Researcher: The target is a bacterial acylphosphatase, with this sequence: MTTPEQNITENNAGALCAFHALVSGRVQGVGFRWTCCDQARHLELRGWVRNLPDGDVEVIAEGGGEKLEALLQWLRRGPPGSWVESVRHEEISYSGKYQTFKIR

The starting minibinder is: LSKELRAFRGLGPDIDEKIDALDEAIEANGGEMSLEDFAEFRVVYQEAYDRLKALGETAKADRLDDLHDEQGEKQFLN

Computed backbone of the complex, before any changes:
Amino acid sequence: MTTPEQNITENNAGALCAFHALVSGRVQGVGFRWTCCDQARHLELRGWVRNLPDGDVEVIAEGGGEKLEALLQWLRRGPPGSWVESVRHEEISYSGKYQTFKIR
Amino acid sequence: LSKELRAFRGLGPDIDEKIDALDEAIEANGGEMSLEDFAEFRVVYQEAYDRLKALGETAKADRLDDLHDEQGEKQFLN
């Protein structure tokens, strides 16, 4: 029988990072929020995604640096039907305050 | 769900036909949207969203976008 300690070790991530991103283009009305959330959760990232009144999508994400880069690459492509013109992002301090990734 | 989708009829016969087909499929599936139905919903939702925005019906467009998010959450995020 395997012990609980092995499961804990497998859940450790590398260096913890965070970013704030603004996604512009045809990014509302295309299912961006739920697909972004699906991607982020599969990458074991935490944070949130929301629509902004100006038509942009805003993302906060925290987790392992490689997983964050993967999400950022996905944001540049977006879901089918979208047209991403730009992703502007900045690194922010890891907060540890999010328990999951959710739609706001 | 069927009732919420029918609220978006009136945007054109092309959209109305797709909403009616989805409504029928959902009723045949016990009032829930299958994965296949969700794929069809994605197409009509984008067309309806664009028309609502063009008409200046921003609140209704936002509600439709939220409905699509709710169904996406049910299908993929539970």

Modeller: All structures and binding outcomes here are computed predictions, not measurements.

Researcher: Tell me what the binder mutations F38→L and F76→Y do to affinity.

Modeller: They lower predicted affinity. Both phenylalanines rest against target W34, and the variant has no reliable pose. Disturbed aromatic packing is plausible, but neither mutation can be singled out.

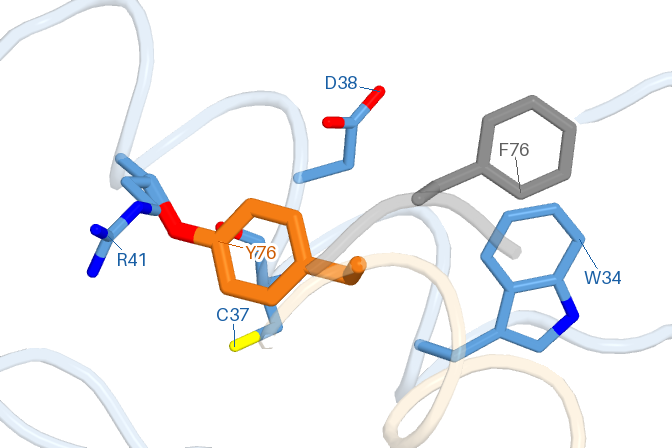
F76→Y near target W34, C37, D38 and R41, with the old side chain gray, the new one orange and target residues blue. In every panel, a dashed line is a polar contact in that particular model; a bond that most other predictions lack is treated as absent in the text.

Researcher: Do Q46→V and D66→E leave binding intact?

Modeller: Yes, predicted binding is essentially untouched, and the start remains the running best. Binder Q46 only grazes the target, while D66 forms a salt bridge with target R33. Glutamate keeps that charge, though the new contacts are uncertain.

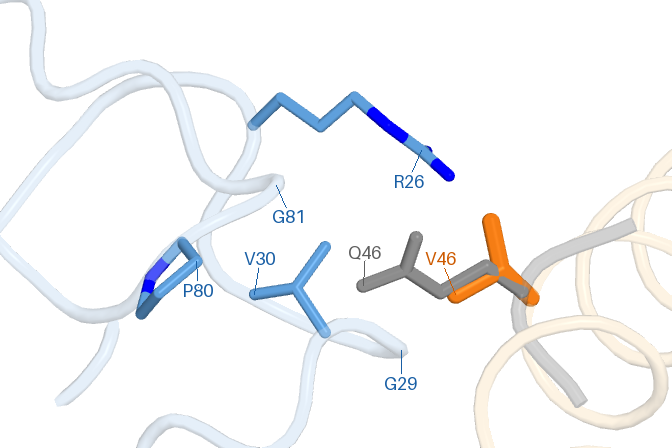
Q46→V near target R26, V30, P80 and G81.

Researcher: Does L77→F push affinity up or down?

Modeller: Down, in the prediction. The leucine sits against target C37 and D38, and its backbone hydrogen-bonds to target R41. A ring may be too bulky there, but the variant cannot be placed with confidence.

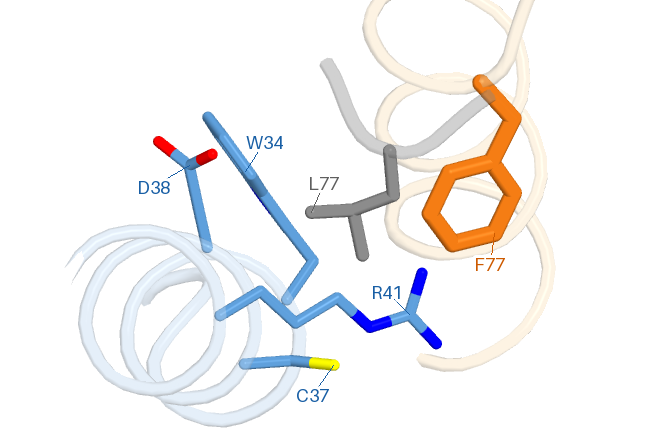
L77→F, overlaid on the earlier pose, near target C37, D38 and R41.

Researcher: Say we introduce Y49→F. Gain, loss or no real change?

Modeller: A predicted loss. The tyrosine lies against target Q28 and G29. Phenylalanine lacks only the hydroxyl, and without a dependable pose the contacts don't explain the drop.

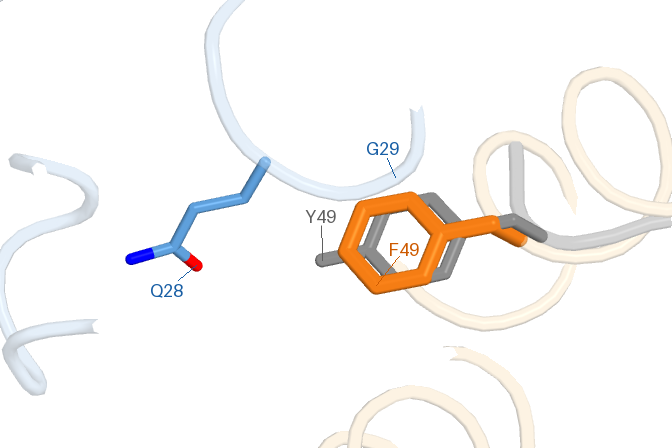
Y49→F beside target Q28 and G29.

Researcher: Say what F38→L, E73→M and F76→K do to the interaction.

Modeller: They are expected to loosen it. Binder E73 only brushes target W34 and I103, whereas both phenylalanines press on that tryptophan. Losing their rings may be the cost, although the new arrangement is unresolved.

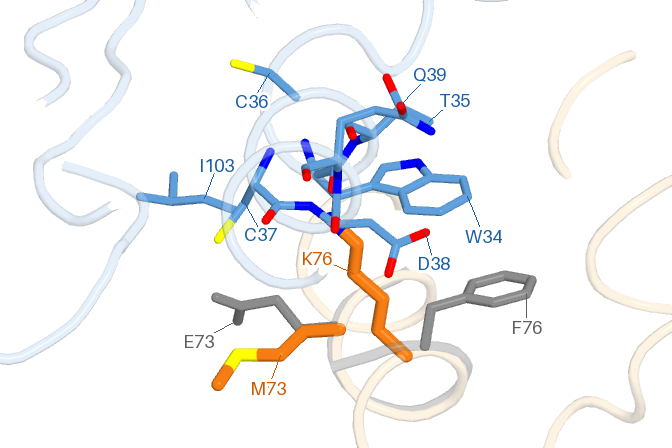
E73→M and F76→K, overlaid on the earlier pose, near target W34, C37 and I103.

Researcher: What do Y49→F and D50→S together do to affinity?

Modeller: They raise predicted affinity greatly, giving a new running best. Binder F49 still lies on target Q28 and G29, while S50 gives up the salt bridge to target R26. Binder D69 also loses its hydrogen bond to the target W34 backbone. Since Y49→F alone hurts, D50→S appears to make the difference here, though the lost contacts don't explain why.

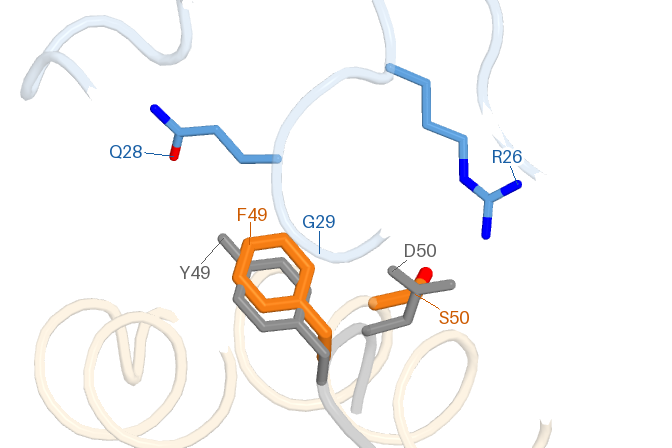
Y49→F and D50→S near target R26, Q28 and G29.

Researcher: Does Q46→M leave binding intact?

Modeller: Yes, it improves predicted binding and is carried forward. In the running best, this helix 3 glutamine touches target V30. Methionine reaches both V30 and G81, and binder R42 gains a hydrogen bond to the V30 backbone. A flexible, nonpolar chain probably fits better between these target loops.

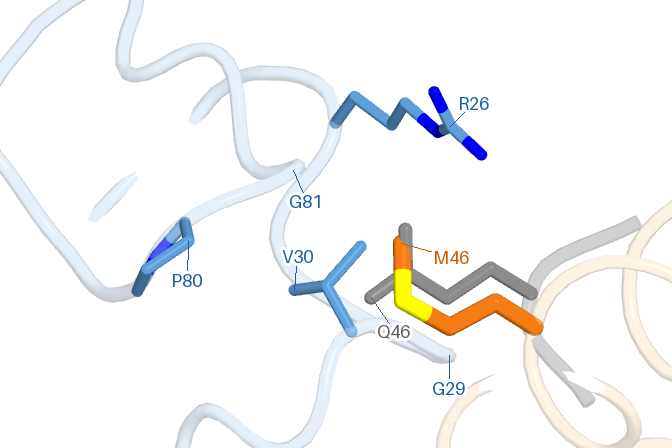
Q46→M near target V30, P80 and G81.

Researcher: Which way does R42→K push affinity?

Modeller: Far down, as modelled. Arginine hydrogen-bonds to the backbones of target V30 and P80, which lysine scarcely reaches. Binder D69, E73 and L77 also lose packing against target W34, I103 and R41, respectively. In this design, arginine's broad guanidinium group may steady the interface by bridging the loops.

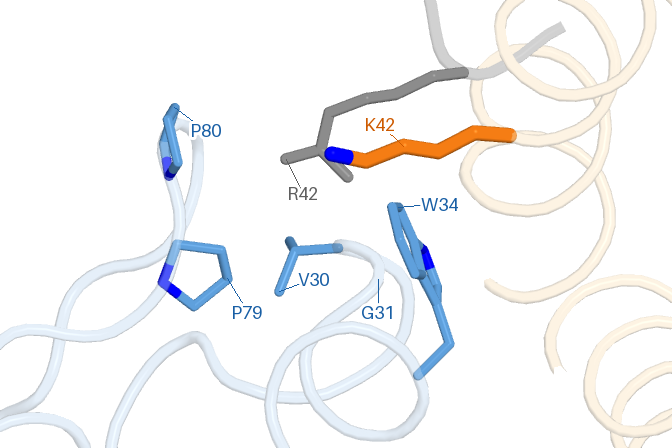
R42→K near target V30, W34 and P80.

Researcher: Suppose we combine R42→K, S50→D and H68→F. Gain, loss or no real change?

Modeller: A predicted gain, and all three enter the running best. Binder K42 keeps the backbone bond to target P80 but not V30, and the restored D50 makes no lasting contact. On helix 4, F68 settles onto target G31 and W34, which histidine only skims. The larger hydrophobic ring may offset the lysine, but no variant isolates it.

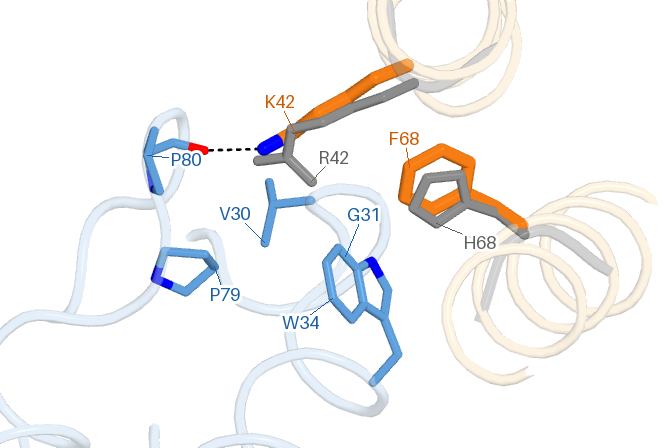
R42→K and H68→F near target V30, G31, W34 and P80.

Researcher: Tell me how F68→Y, E73→D and L77→N affect affinity.

Modeller: They lower predicted affinity sharply. Binder Y68 still covers target G31 and W34, and D73 retains the salt bridge to target R41 and contact with I103. Binder N77 stays on target D38 and R41 but leaves C37. Added polarity may be costly, though such modest contact changes hardly explain the size of the drop.

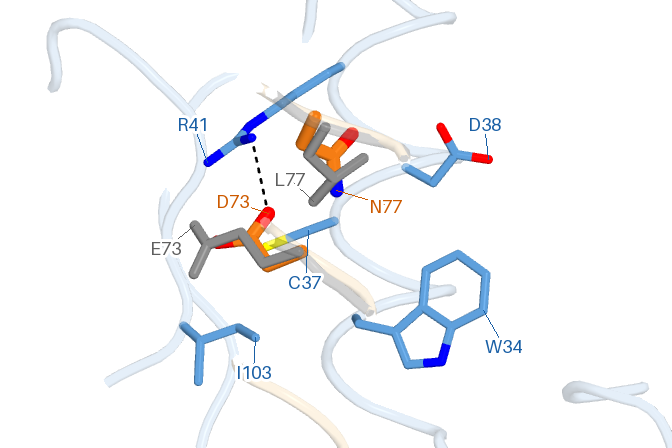
L77→N and E73→D near target C37, D38, R41 and I103.

Researcher: Does binding survive the reversion F49→Y?

Modeller: Yes, it is predicted to be about the same, so F49 stays. Either ring lies against target Q28 and G29, suggesting the hydroxyl matters little in this background.

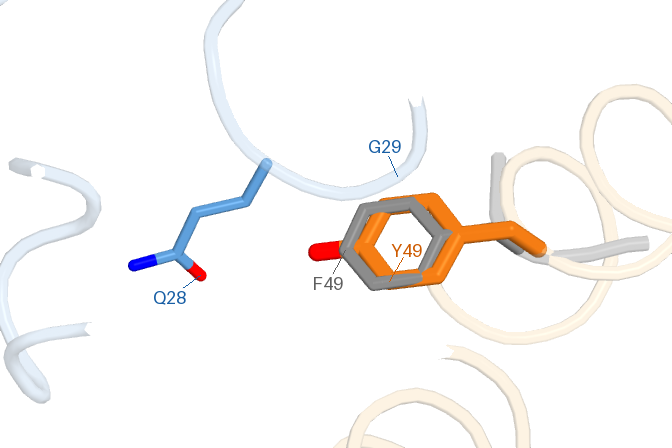
F49→Y beside target Q28 and G29.

Researcher: Do K3→E, Y45→M and G72→A move affinity up or down?

Modeller: Down, by the prediction. Binder position 3 has no stable target contact either way. M45 keeps tyrosine's packing on target G29 and V30 but loses its hydrogen bonds to the backbone of G29, V30 and G31. Binder A72 gains packing on target W34, K42 a backbone bond to target V30, and D69 contact with target I103. Meanwhile binder F38, E73 and L77 slip off target W34, I103 and C37, respectively. The missing hydroxyl is a likely culprit, but the mutations come together.

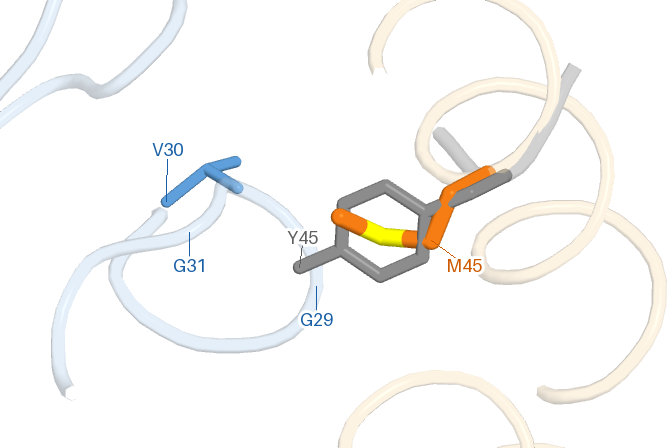
Y45→M beside target G29, V30 and G31.

Researcher: Say we engineer in D69→E and L77→N. Gain, loss or neither?

Modeller: No real change is predicted, so neither is kept. The longer E69 retains the salt bridge to target R33, shifts packing from W34 to G31, and bonds to the target backbone at F32 and R33 as well as W34. Binder N77 trades contact with target C37 for a W34 backbone bond, while binder D65 loses its backbone bond to target R33. Gains and losses may cancel.

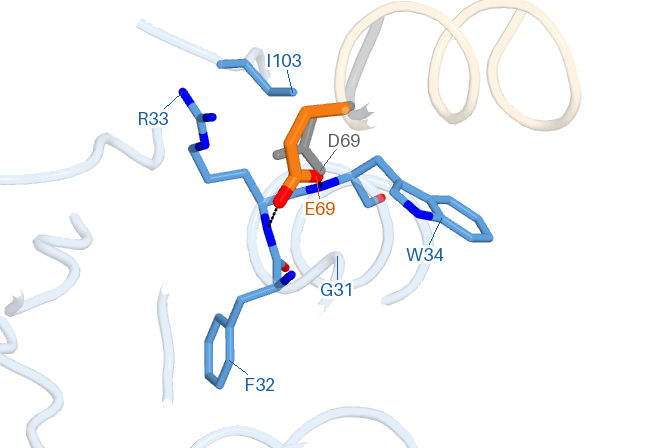
D69→E near target G31, F32, R33 and W34.

Researcher: What does F38→Y do to the interaction?

Modeller: It loosens the modelled interaction. The ring still meets target W34 and even adds a hydrogen bond to it. Perhaps that bond doesn't repay the cost of stripping water from the hydroxyl.

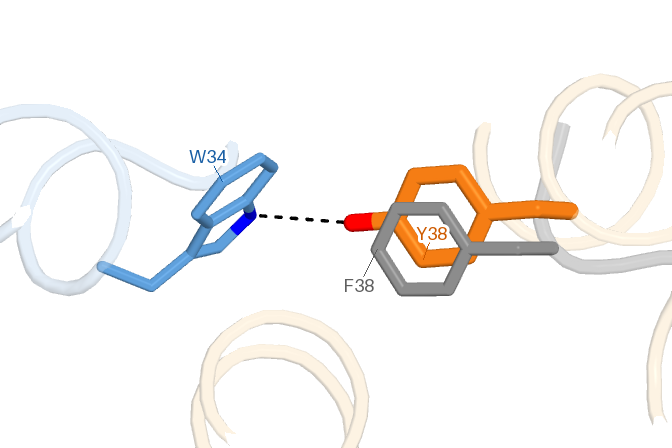
F38→Y beside target W34.

Researcher: Tell me what D69→S, E73→D and L77→I do to affinity.

Modeller: Predicted affinity falls steeply. Serine touches only target I103, giving up aspartate's salt bridge to R33, its backbone bond to W34 and its packing on both. Binder D73 keeps target R41 but loses I103, and binder I77 makes no steady contact. Together they seem to undo much of helix 4's grip.

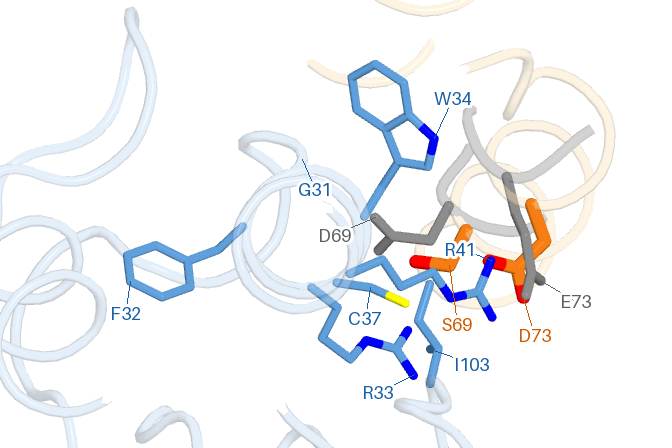
D69→S and E73→D near target R33, W34, R41 and I103.

Researcher: Does M46→E leave binding intact?

Modeller: No, it severely impairs predicted binding, and no trustworthy pose emerges. Methionine nestles against target V30 and G81, where a carboxylate would probably shed water without finding a compensating charge.

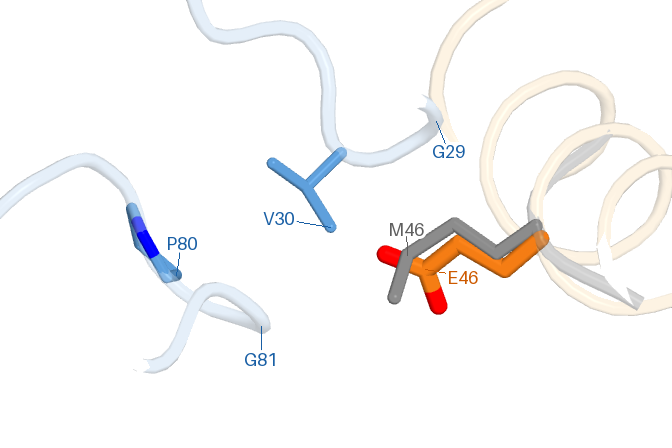
M46→E, overlaid on the earlier pose, near target V30, P80 and G81.

Researcher: Do K42→R, F49→I and L77→E push affinity up or down?

Modeller: Far down, in the prediction, with the new contacts uncertain. Binder K42 bonds to target P80, but arginine serves there in earlier designs. Likelier causes are losing the ring against target Q28 and G29, or putting a negative charge beside target D38.

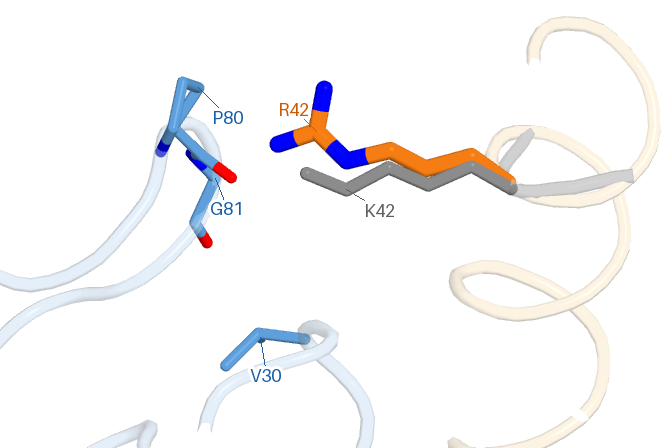
K42→R, overlaid on the earlier pose, near target V30, P80 and G81.

Researcher: Suppose we make F38→L, E73→K and L77→H. Gain, loss or no real change?

Modeller: A large predicted loss, without a reliable pose. The mutations remove a ring from target W34, reverse the charge paired with target R41, and replace the leucine on target C37, D38 and R41 with something more polar. Any of these could contribute.

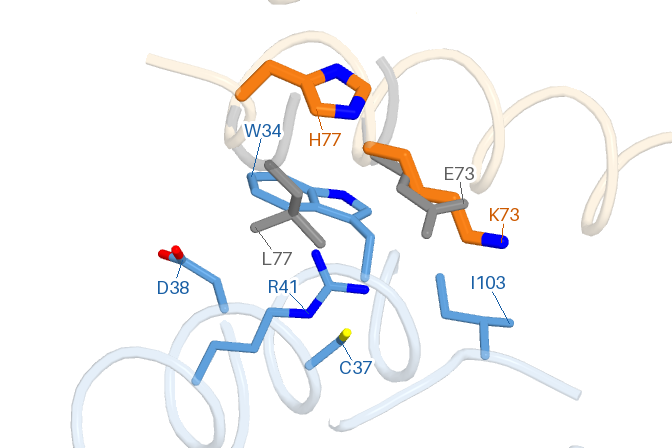
L77→H and E73→K, overlaid on the earlier pose, near target C37, D38, R41 and I103.

Researcher: Which design is best overall?

Modeller: The one carrying R42→K, Q46→M, Y49→F and H68→F, which is predicted to bind far better than the start, with a confidently modelled interface: LSKELRAFRGLGPDIDEKIDALDEAIEANGGEMSLEDFAEFKVVYMEAFDRLKALGETAKADRLDDLFDEQGEKQFLN

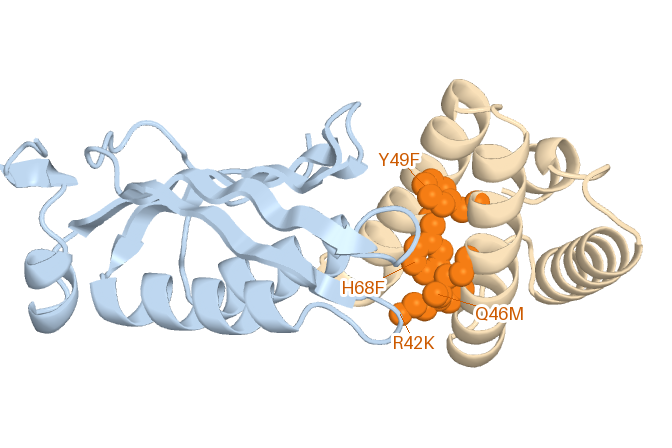
The final complex, with the target pale blue, the binder pale orange and side chains that differ from the start as orange spheres.

Researcher: What does this target want from a binder?

Modeller: The predictions favor phenylalanines at binder positions 38, 68 and 76, surrounding target W34. Against the target's loops, they favor Y45 for backbone hydrogen bonds, nonpolar M46 and an aromatic ring at 49. A basic residue at binder 42 reaches the target P80 backbone, though lysine succeeds only alongside S50→D and H68→F.

On helix 4, acidic D65, D66 and D69 pair with target R33, and E73 with target R41, while binder L77 covers target C37 and D38.

The predictions disfavor glutamate at binder 46, tyrosine at 38 and phenylalanine at 77. Combined mutations also caution against removing Y45, the rings around target W34, or the acids at 69 and 73. An extra hydrogen bond is no guarantee of better predicted binding.